# Mutating a nanobody against a Carnobacterium scramblase family protein

The target was a LURP-one-related/scramblase family protein from Carnobacterium, possibly a single domain of it.

Target sequence: MSIGDKVHIYDHNEEEILSIEEKKIGFSPKYNIYQKGEKIAAVKQIKNLVAPDYEIEKVNWKIKGDVEEEDYEIKAGFNEIASFKKKWFSYGDSYVLDIKEEKDALLTLGIVIAIWGLQLD

Starting nanobody, numbered sequentially along the chain: DVQLQESGGGSVQAGGSLTLSCTASGLTRYPNHLGWYRQAPGKERELIATISYSGRTKYKDSVQGRFIITRDNTGDNTKSTVTLQMNRLKPEDTAVYYCNTRVGFLGSSTWGQGTRVTVSS

Predicted starting complex, target first:
């Protein structure tokens, strides 16, 4: 287990537009999401008896569905922000991230990467 | 490191059955997906069956109803066993069968060495 994993996302001009970084303090691992050095959200894993659950911090968005089945959505209240689904292809499986509005794309991508990082822990 | 070992291949007459087994070891957690692929001579490798963390299965249409994938995650999270029960085998099922595992959508795939299945008419 590494002390912390980092993912950096760059635009076509090689400028960093997101950073997703593991923070391991206490019992609950989490990943912070940074845009231009500012923490804009975090995702933490909450362990329970059946399966891990995931909570988004700093924004009022919720993860609904089943993350371990790779079939979930991100919602703000009743409004769908995005959905993440595994899709079958003959050459293998693949994933579809369907983001409803462009303005939410970057944060949504950060959250999905953070969830992936938490699944490795 | 993750290691996969397939077994159970062999020769059978059409209409027969075989059971393939794959043991995954060296896992850091239970994999989200375990799957079986096959590659017939001169053809591309194709996904034929998957089983998710919670046991949800999907099958390629040509094997639906004949093949049964099952998964056993006993013990700690470092081992997992997946089985493919193949019934009513046809000559077109002749192929090398591979198991594959992955943790999350950005995880690297791990492949086994393959086990050969030959179905004679």

All structures and binding outcomes here are computed predictions, with no affinity measurements behind them.

## Step 1: S52R, V103P, L106D

The binder's S52 in CDR2 and V103 and L106 in CDR3 had no assignable contacts, because the starting design, the first incumbent, could not be placed reliably. By the model, the variant was less likely to bind. Its placement was also uncertain, leaving the loss unexplained.

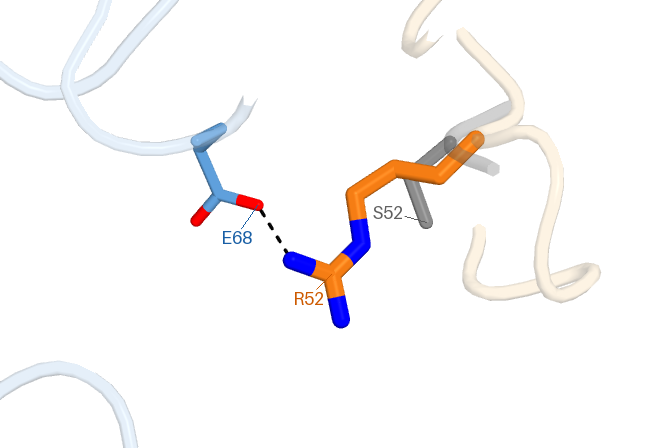
S52R near target E68, with the old binder laid onto the new pose; old side chains are gray, new ones orange and target residues blue. Throughout, dashed lines are the polar contacts of just the one model drawn; a bond that most other predictions lack is treated as absent in the text.

## Step 2: Y59S

This mutation shrank the binder's Y59, a CDR2 residue with no established partner. The predicted likelihood of binding hardly moved. The serine only grazed target W88, probably too lightly to matter, and was not kept.

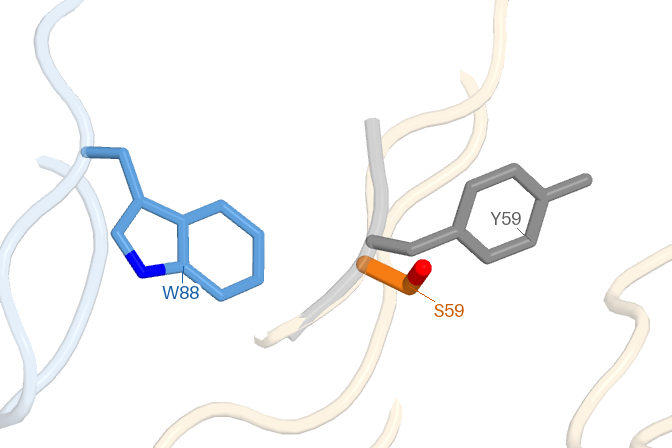
Y59S with target W88.

## Step 3: S52Y, Y53H, G107D

Binder S52 and Y53 in CDR2 changed along with G107 in CDR3, all without known contacts. The model judged binding less likely. No dependable pose emerged to show why.

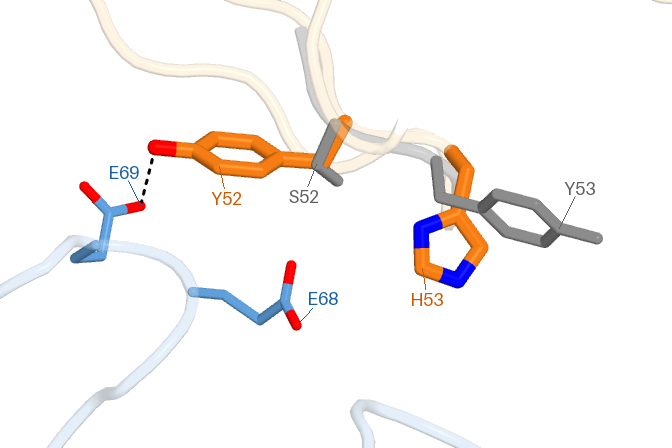
S52Y and Y53H near target E68 and E69, with the old binder laid onto the new pose.

## Step 4: Y59H

The binder's Y59, still without a known partner, became histidine. Binding was modelled as about equally likely and the pose remained unsettled, so the incumbent stayed.

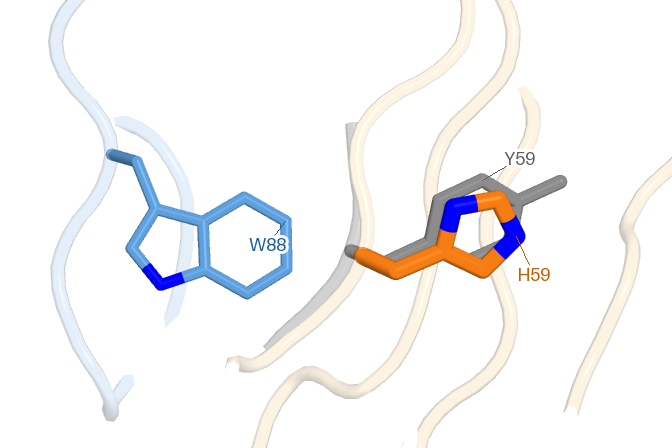
Y59H with target W88.

## Step 5: F105Y

A hydroxyl was added to binder F105 in CDR3, whose surroundings were undefined. This variant was less likely to bind, by the model. The hydroxyl alone made the difference, but no trustworthy pose explained how.

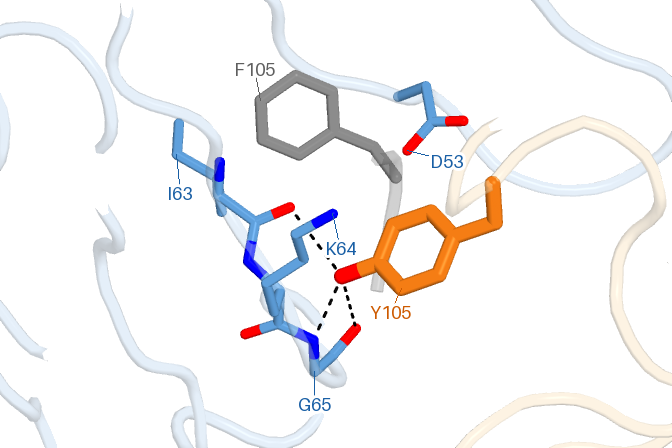
F105Y near target D53, I63, K64 and G65, with the old binder laid onto the new pose.

## Step 6: N32L, R102K, S108P

These mutations replaced binder N32 in CDR1 and R102 and S108 in CDR3, none with defined contacts. Predicted binding became less likely. Without a firm placement, there was no structural basis for blaming any one change.

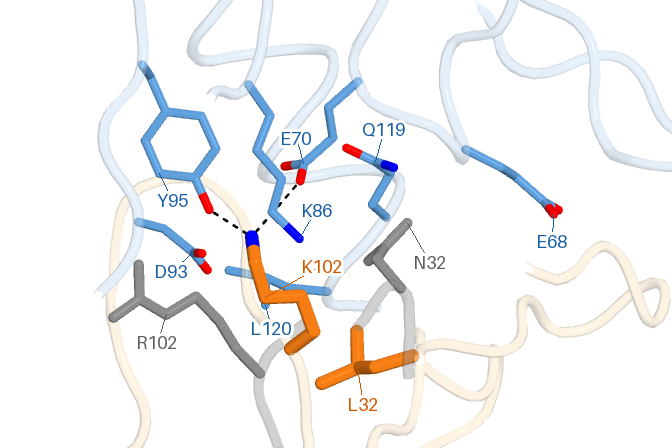
R102K and N32L with target E68, E70, K86, D93, Y95, Q119 and L120.

## Step 7: Y59H, V103R, S109R

Histidine at binder position 59 was combined with arginines at V103 and S109 in CDR3, where the old residues had no assignable partners. The model found this design more likely to bind, and all three mutations entered the incumbent.

A defined pose appeared. Binder R103 made a backbone hydrogen bond to target W116 and packed against L120. Binder R109 formed a salt bridge with target D93 and hydrogen-bonded to its backbone, while H59 merely brushed the target's W88. Since Y59H alone had been neutral, the arginines were the likelier contributors, though neither was isolated.

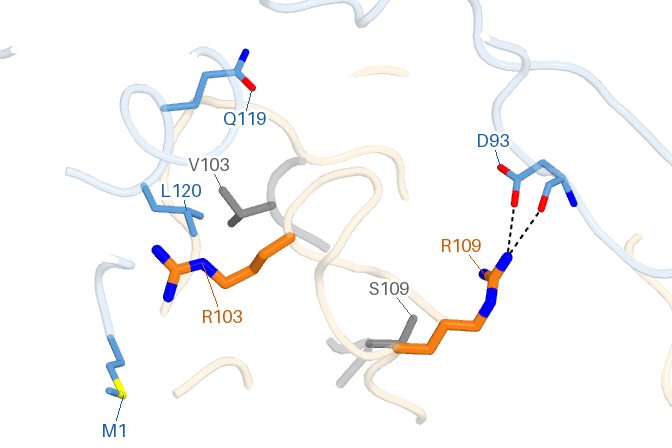
V103R and S109R with target M1, D93, Q119 and L120.

## Step 8: R102Y

The binder's R102, which lay against target Y95, became tyrosine. Binding was less likely, by the model, and the pose became unreliable. The ring apparently could not stand in for the flexible, charged arginine in this background.

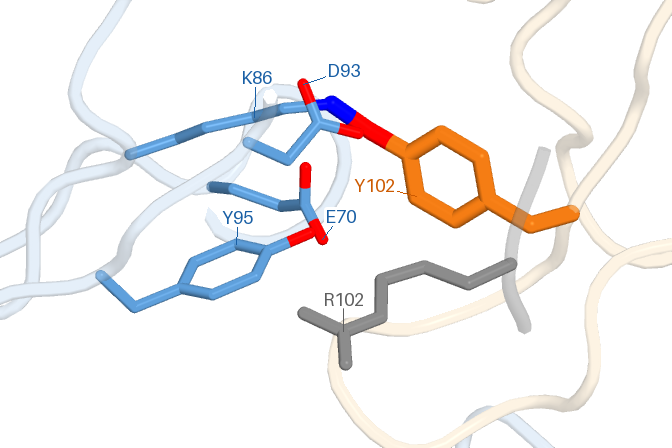
R102Y with target E70, K86, D93 and Y95.

## Step 9: R109K

Binder R109, with its salt bridge and hydrogen bond to target D93, was exchanged for lysine. The variant was modelled as about as likely to bind, and the incumbent stood. Lysine held no lasting contact, and a hydrogen bond from binder H33 to target K86 disappeared. Evidently neither that bond nor the D93 pairing was essential.

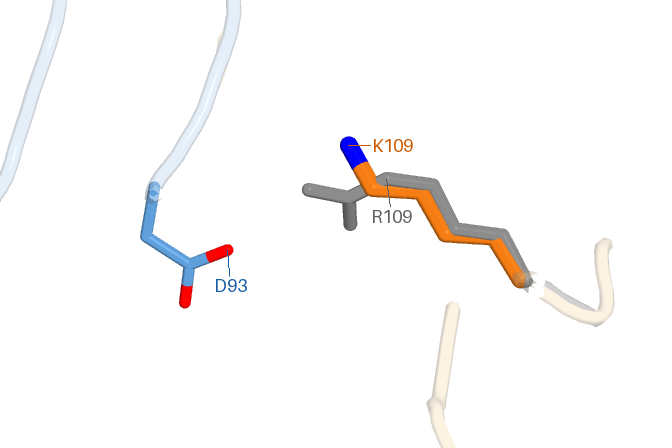
R109K with target D93.

## Step 10: P31R, F105Y

Binder P31 in CDR1 skimmed target E68, E70 and Q119, while F105 nestled against target F84, Y95, V112, I113 and W116. With both replaced, the model rated binding far less likely, and the pose was lost. A hydroxyl may be costly in so hydrophobic a pocket, consistent with step 5, but R31 could have shared the blame.

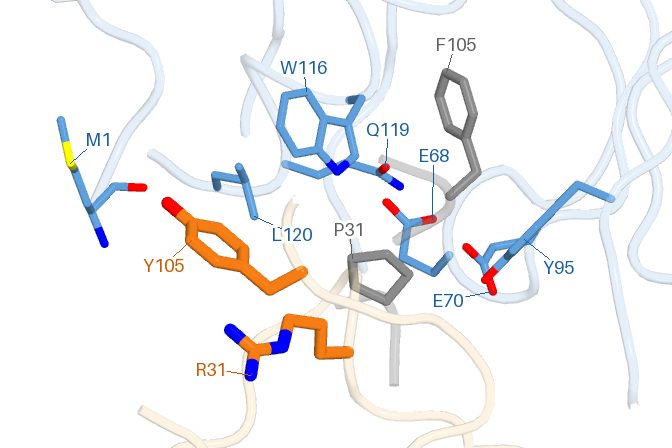
F105Y and P31R near target E68, E70, Y95, W116 and Q119, with the variant laid onto the earlier design's pose.

## Step 11: P31I

Here binder P31, in only glancing contact with target E68, E70 and Q119, was changed alone. The design was more likely to bind, by the model, and became the incumbent.

The isoleucine packed on target Q119, and binder T28 reached target L120. Binder H33 and S54 lost hydrogen bonds to target E70 and E69, respectively, and binder T50 left target W88. Better nonpolar packing on the target's helix, or a loop freed from proline's constraint, may have outweighed those losses.

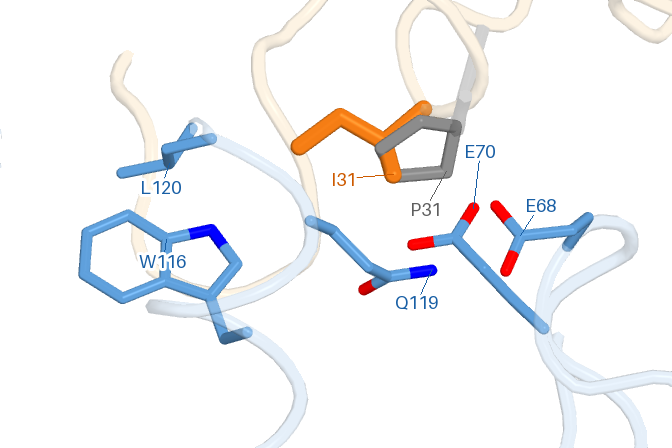
P31I with target E68, E70, W116, Q119 and L120.

## Step 12: G104L, F105M

In CDR3, binder G104 lightly touched target E70, Y95 and W116, and F105 rested on target F84, Y95, V112 and W116. The double mutant was far less likely to bind in the prediction and had no dependable pose. Leucine may have crowded the loop, or methionine may have fitted the aromatic pocket poorly.

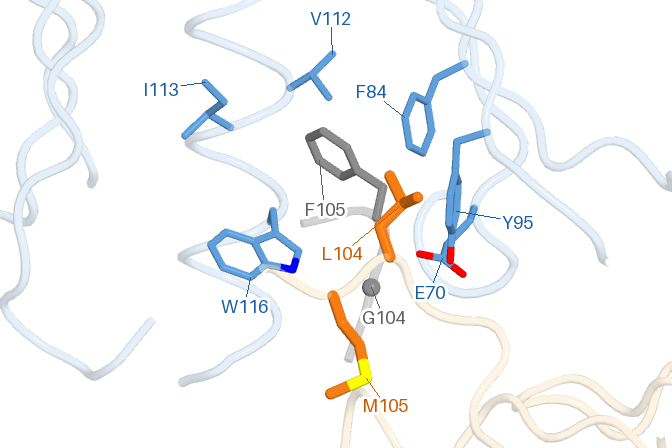
F105M and G104L near target E70, F84, Y95, V112, I113 and W116, with the variant laid onto the earlier design's pose.

## Step 13: T28V, R103K, G104Y

Binder T28 in CDR1 and R103 both leaned on target L120, with R103 also bonded through backbone to target W116. Binder G104 grazed target E70, Y95 and W116. Changing all three made binding far less likely, by the model.

Binder Y104 hydrogen-bonded to target E68 and packed on E70 and Q119, and new polar links formed elsewhere. Binder K103 kept the backbone bond, but neither it nor V28 held target L120. Binder Y30 also lost target P52 and E68, and I31 lost target Q119. The bulky tyrosine may have displaced CDR1, with the added contacts failing to compensate.

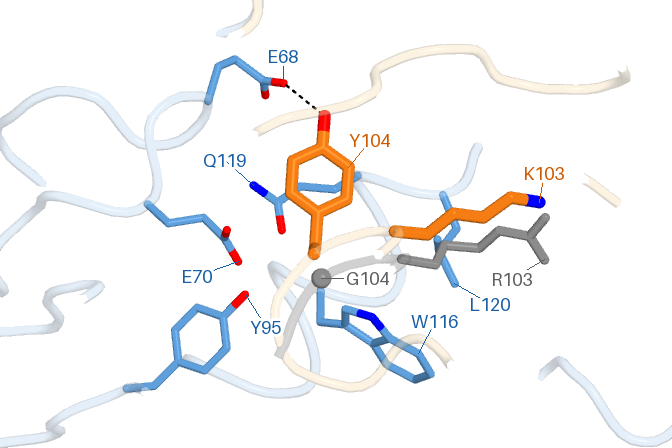
G104Y and R103K with target E68, E70, Y95, W116, Q119 and L120.

## Step 14: I31F, R103Y, F105G

The binder's I31 contacted target Q119, its R103 engaged target W116 and L120, and its F105 occupied the hydrophobic pocket. The model put the triple mutant as far less likely to bind, with no settled placement. Emptying the pocket was a plausible cause, although the two new aromatic rings could also have interfered.

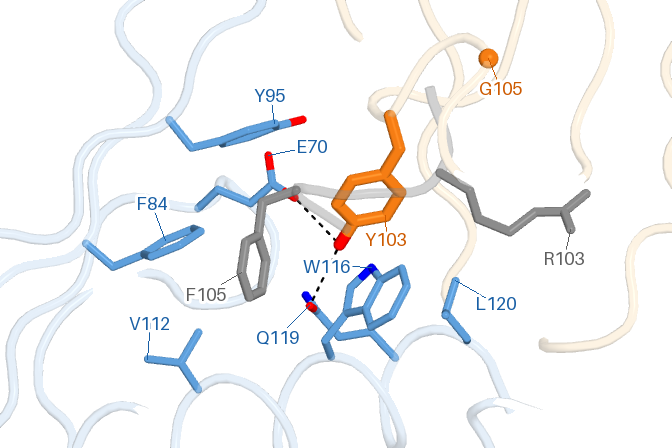
R103Y and F105G with target E70, F84, Y95, V112, W116, Q119 and L120.

## Step 15: N32L, R102Y

Binder N32 had no consistent partner, and R102 packed on target Y95. Together these mutations made the nanobody more likely to bind, by the model, and both were carried forward.

The pose shifted. Binder L32 packed on target Q119, while Y102 hydrogen-bonded to target E70 and Y95 and lay against both, as well as K86 and W88. Binder H33 gained target E69 and W88. Binder Y30 left target P52 and E68 for L120, which T28 released.

R102Y alone had hurt in step 8, before I31 and L32 were present. The altered CDR1 probably allowed a pose in which the tyrosine could use both its ring and its hydroxyl.

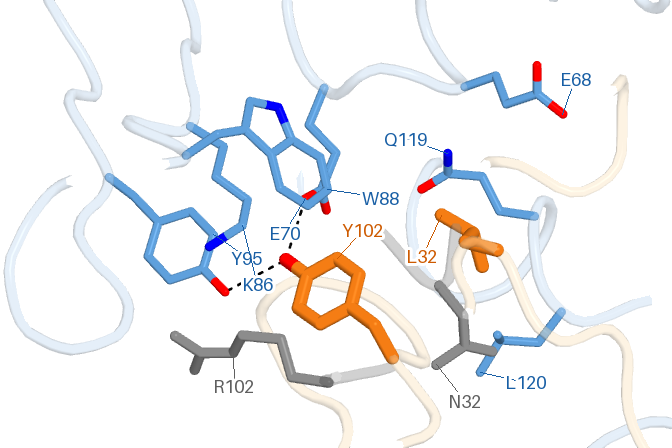
R102Y and N32L with target E68, E70, K86, W88, Y95, Q119 and L120.

## Step 16: Y53R, T57A, S108G

Binder Y53 only brushed target E68, and neither T57 in CDR2 nor S108 in CDR3 held a regular contact. The prediction made this variant more likely to bind, so it replaced the incumbent.

Binder R53 hydrogen-bonded to the backbone of target Q119, while A57 and G108 remained unengaged. Binder Y30 gained packing on target M1, and R109 on target D93. Arginine's reach and its charge near an acidic loop could explain the gain, but indirect effects from the other mutations were not excluded.

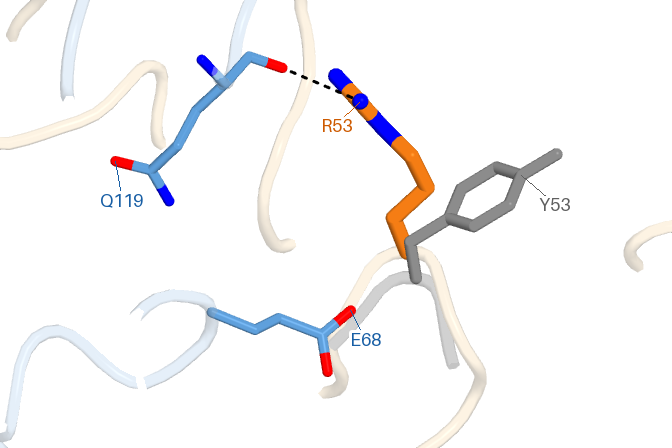
Y53R with target E68 and Q119.

## Step 17: S52N, G104R, R109H

Binder S52 hydrogen-bonded to and packed on target E68, and G104 skimmed target E70, Y95 and W116. Binder R109 paired with target D93, close to the like-charged K86. By the model, the variant was far less likely to bind.

Binder N52 bonded to target E69 instead, and H109 hydrogen-bonded to and packed on target D93. Binder R104 formed a salt bridge with target E70 and a hydrogen bond to Q119, packing on both and on W116. Yet binder L32 and R53 lost target Q119, and S54 lost its backbone bond to target E68. As in step 13, a large residue at 104 may have gained contacts at its neighbors' expense.

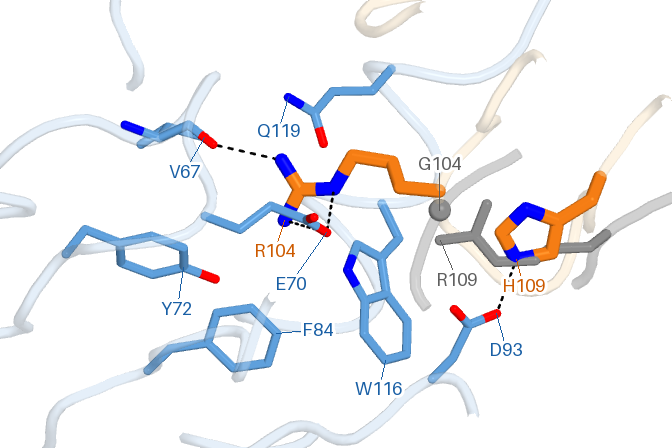
G104R and R109H with target E70, D93, W116 and Q119.

## Step 18: L32A, S54N, R56K

Binder L32 packed on target Q119 and L120. In CDR2, S54 hydrogen-bonded to target E68, and R56 formed salt bridges with target D66 and E68 while resting on E69. Binding became less likely in the model.

Binder A32 made no lasting contact, N54 only grazed target E68, and K56 retained target D66 and E69 but not E68. Binder S52 also lost target E68, and Y30 lost target M1. Reduced packing and the unravelled E68 network probably both contributed.

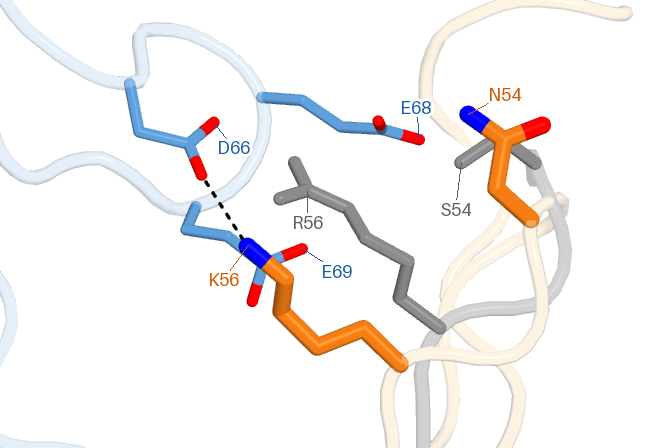
R56K and S54N with target D66, E68 and E69.

## The final design and what the target wants

The best design came from step 16 and carried P31I, N32L, Y53R, T57A, Y59H, R102Y, V103R, S108G and S109R. It had a confidently modelled interface and was predicted to be far more likely to bind than the start.

Final nanobody: DVQLQESGGGSVQAGGSLTLSCTASGLTRYILHLGWYRQAPGKERELIATISRSGRAKHKDSVQGRFIITRDNTGDNTKSTVTLQMNRLKPEDTAVYYCNTYRGFLGGRTWGQGTRVTVSS

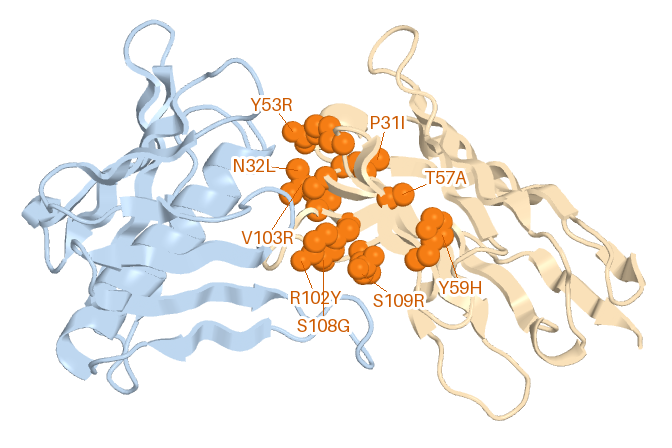
The final complex, with the target pale blue, the binder pale orange and side chains that differ from the start as orange spheres.

The predictions favor phenylalanine at binder position 105, filling the target pocket of F84, Y95, V112, I113 and W116, with binder L106 alongside and R103 making a backbone bond to target W116. They favor nonpolar bulk in CDR1: isoleucine at 31, with Y30 and L32 covering target M1, Q119 and L120. With that CDR1, tyrosine at binder position 102 suits the mixed surface of target E70, K86, W88 and Y95.

The target's acidic D66, E68 and E69 suit hydrogen-bond donors and positive charge, supplied by binder H33, S52, S54 and R56, while R53 reaches the target's Q119 backbone. Target W88 and F89 take packing from binder L47 and K58, among others. The binder's salt bridge to target D93 appears optional.

The predictions argue against replacing binder F105, enlarging G104, or disturbing the contacts with target E68 and Q119, though most of that evidence came from combined mutations.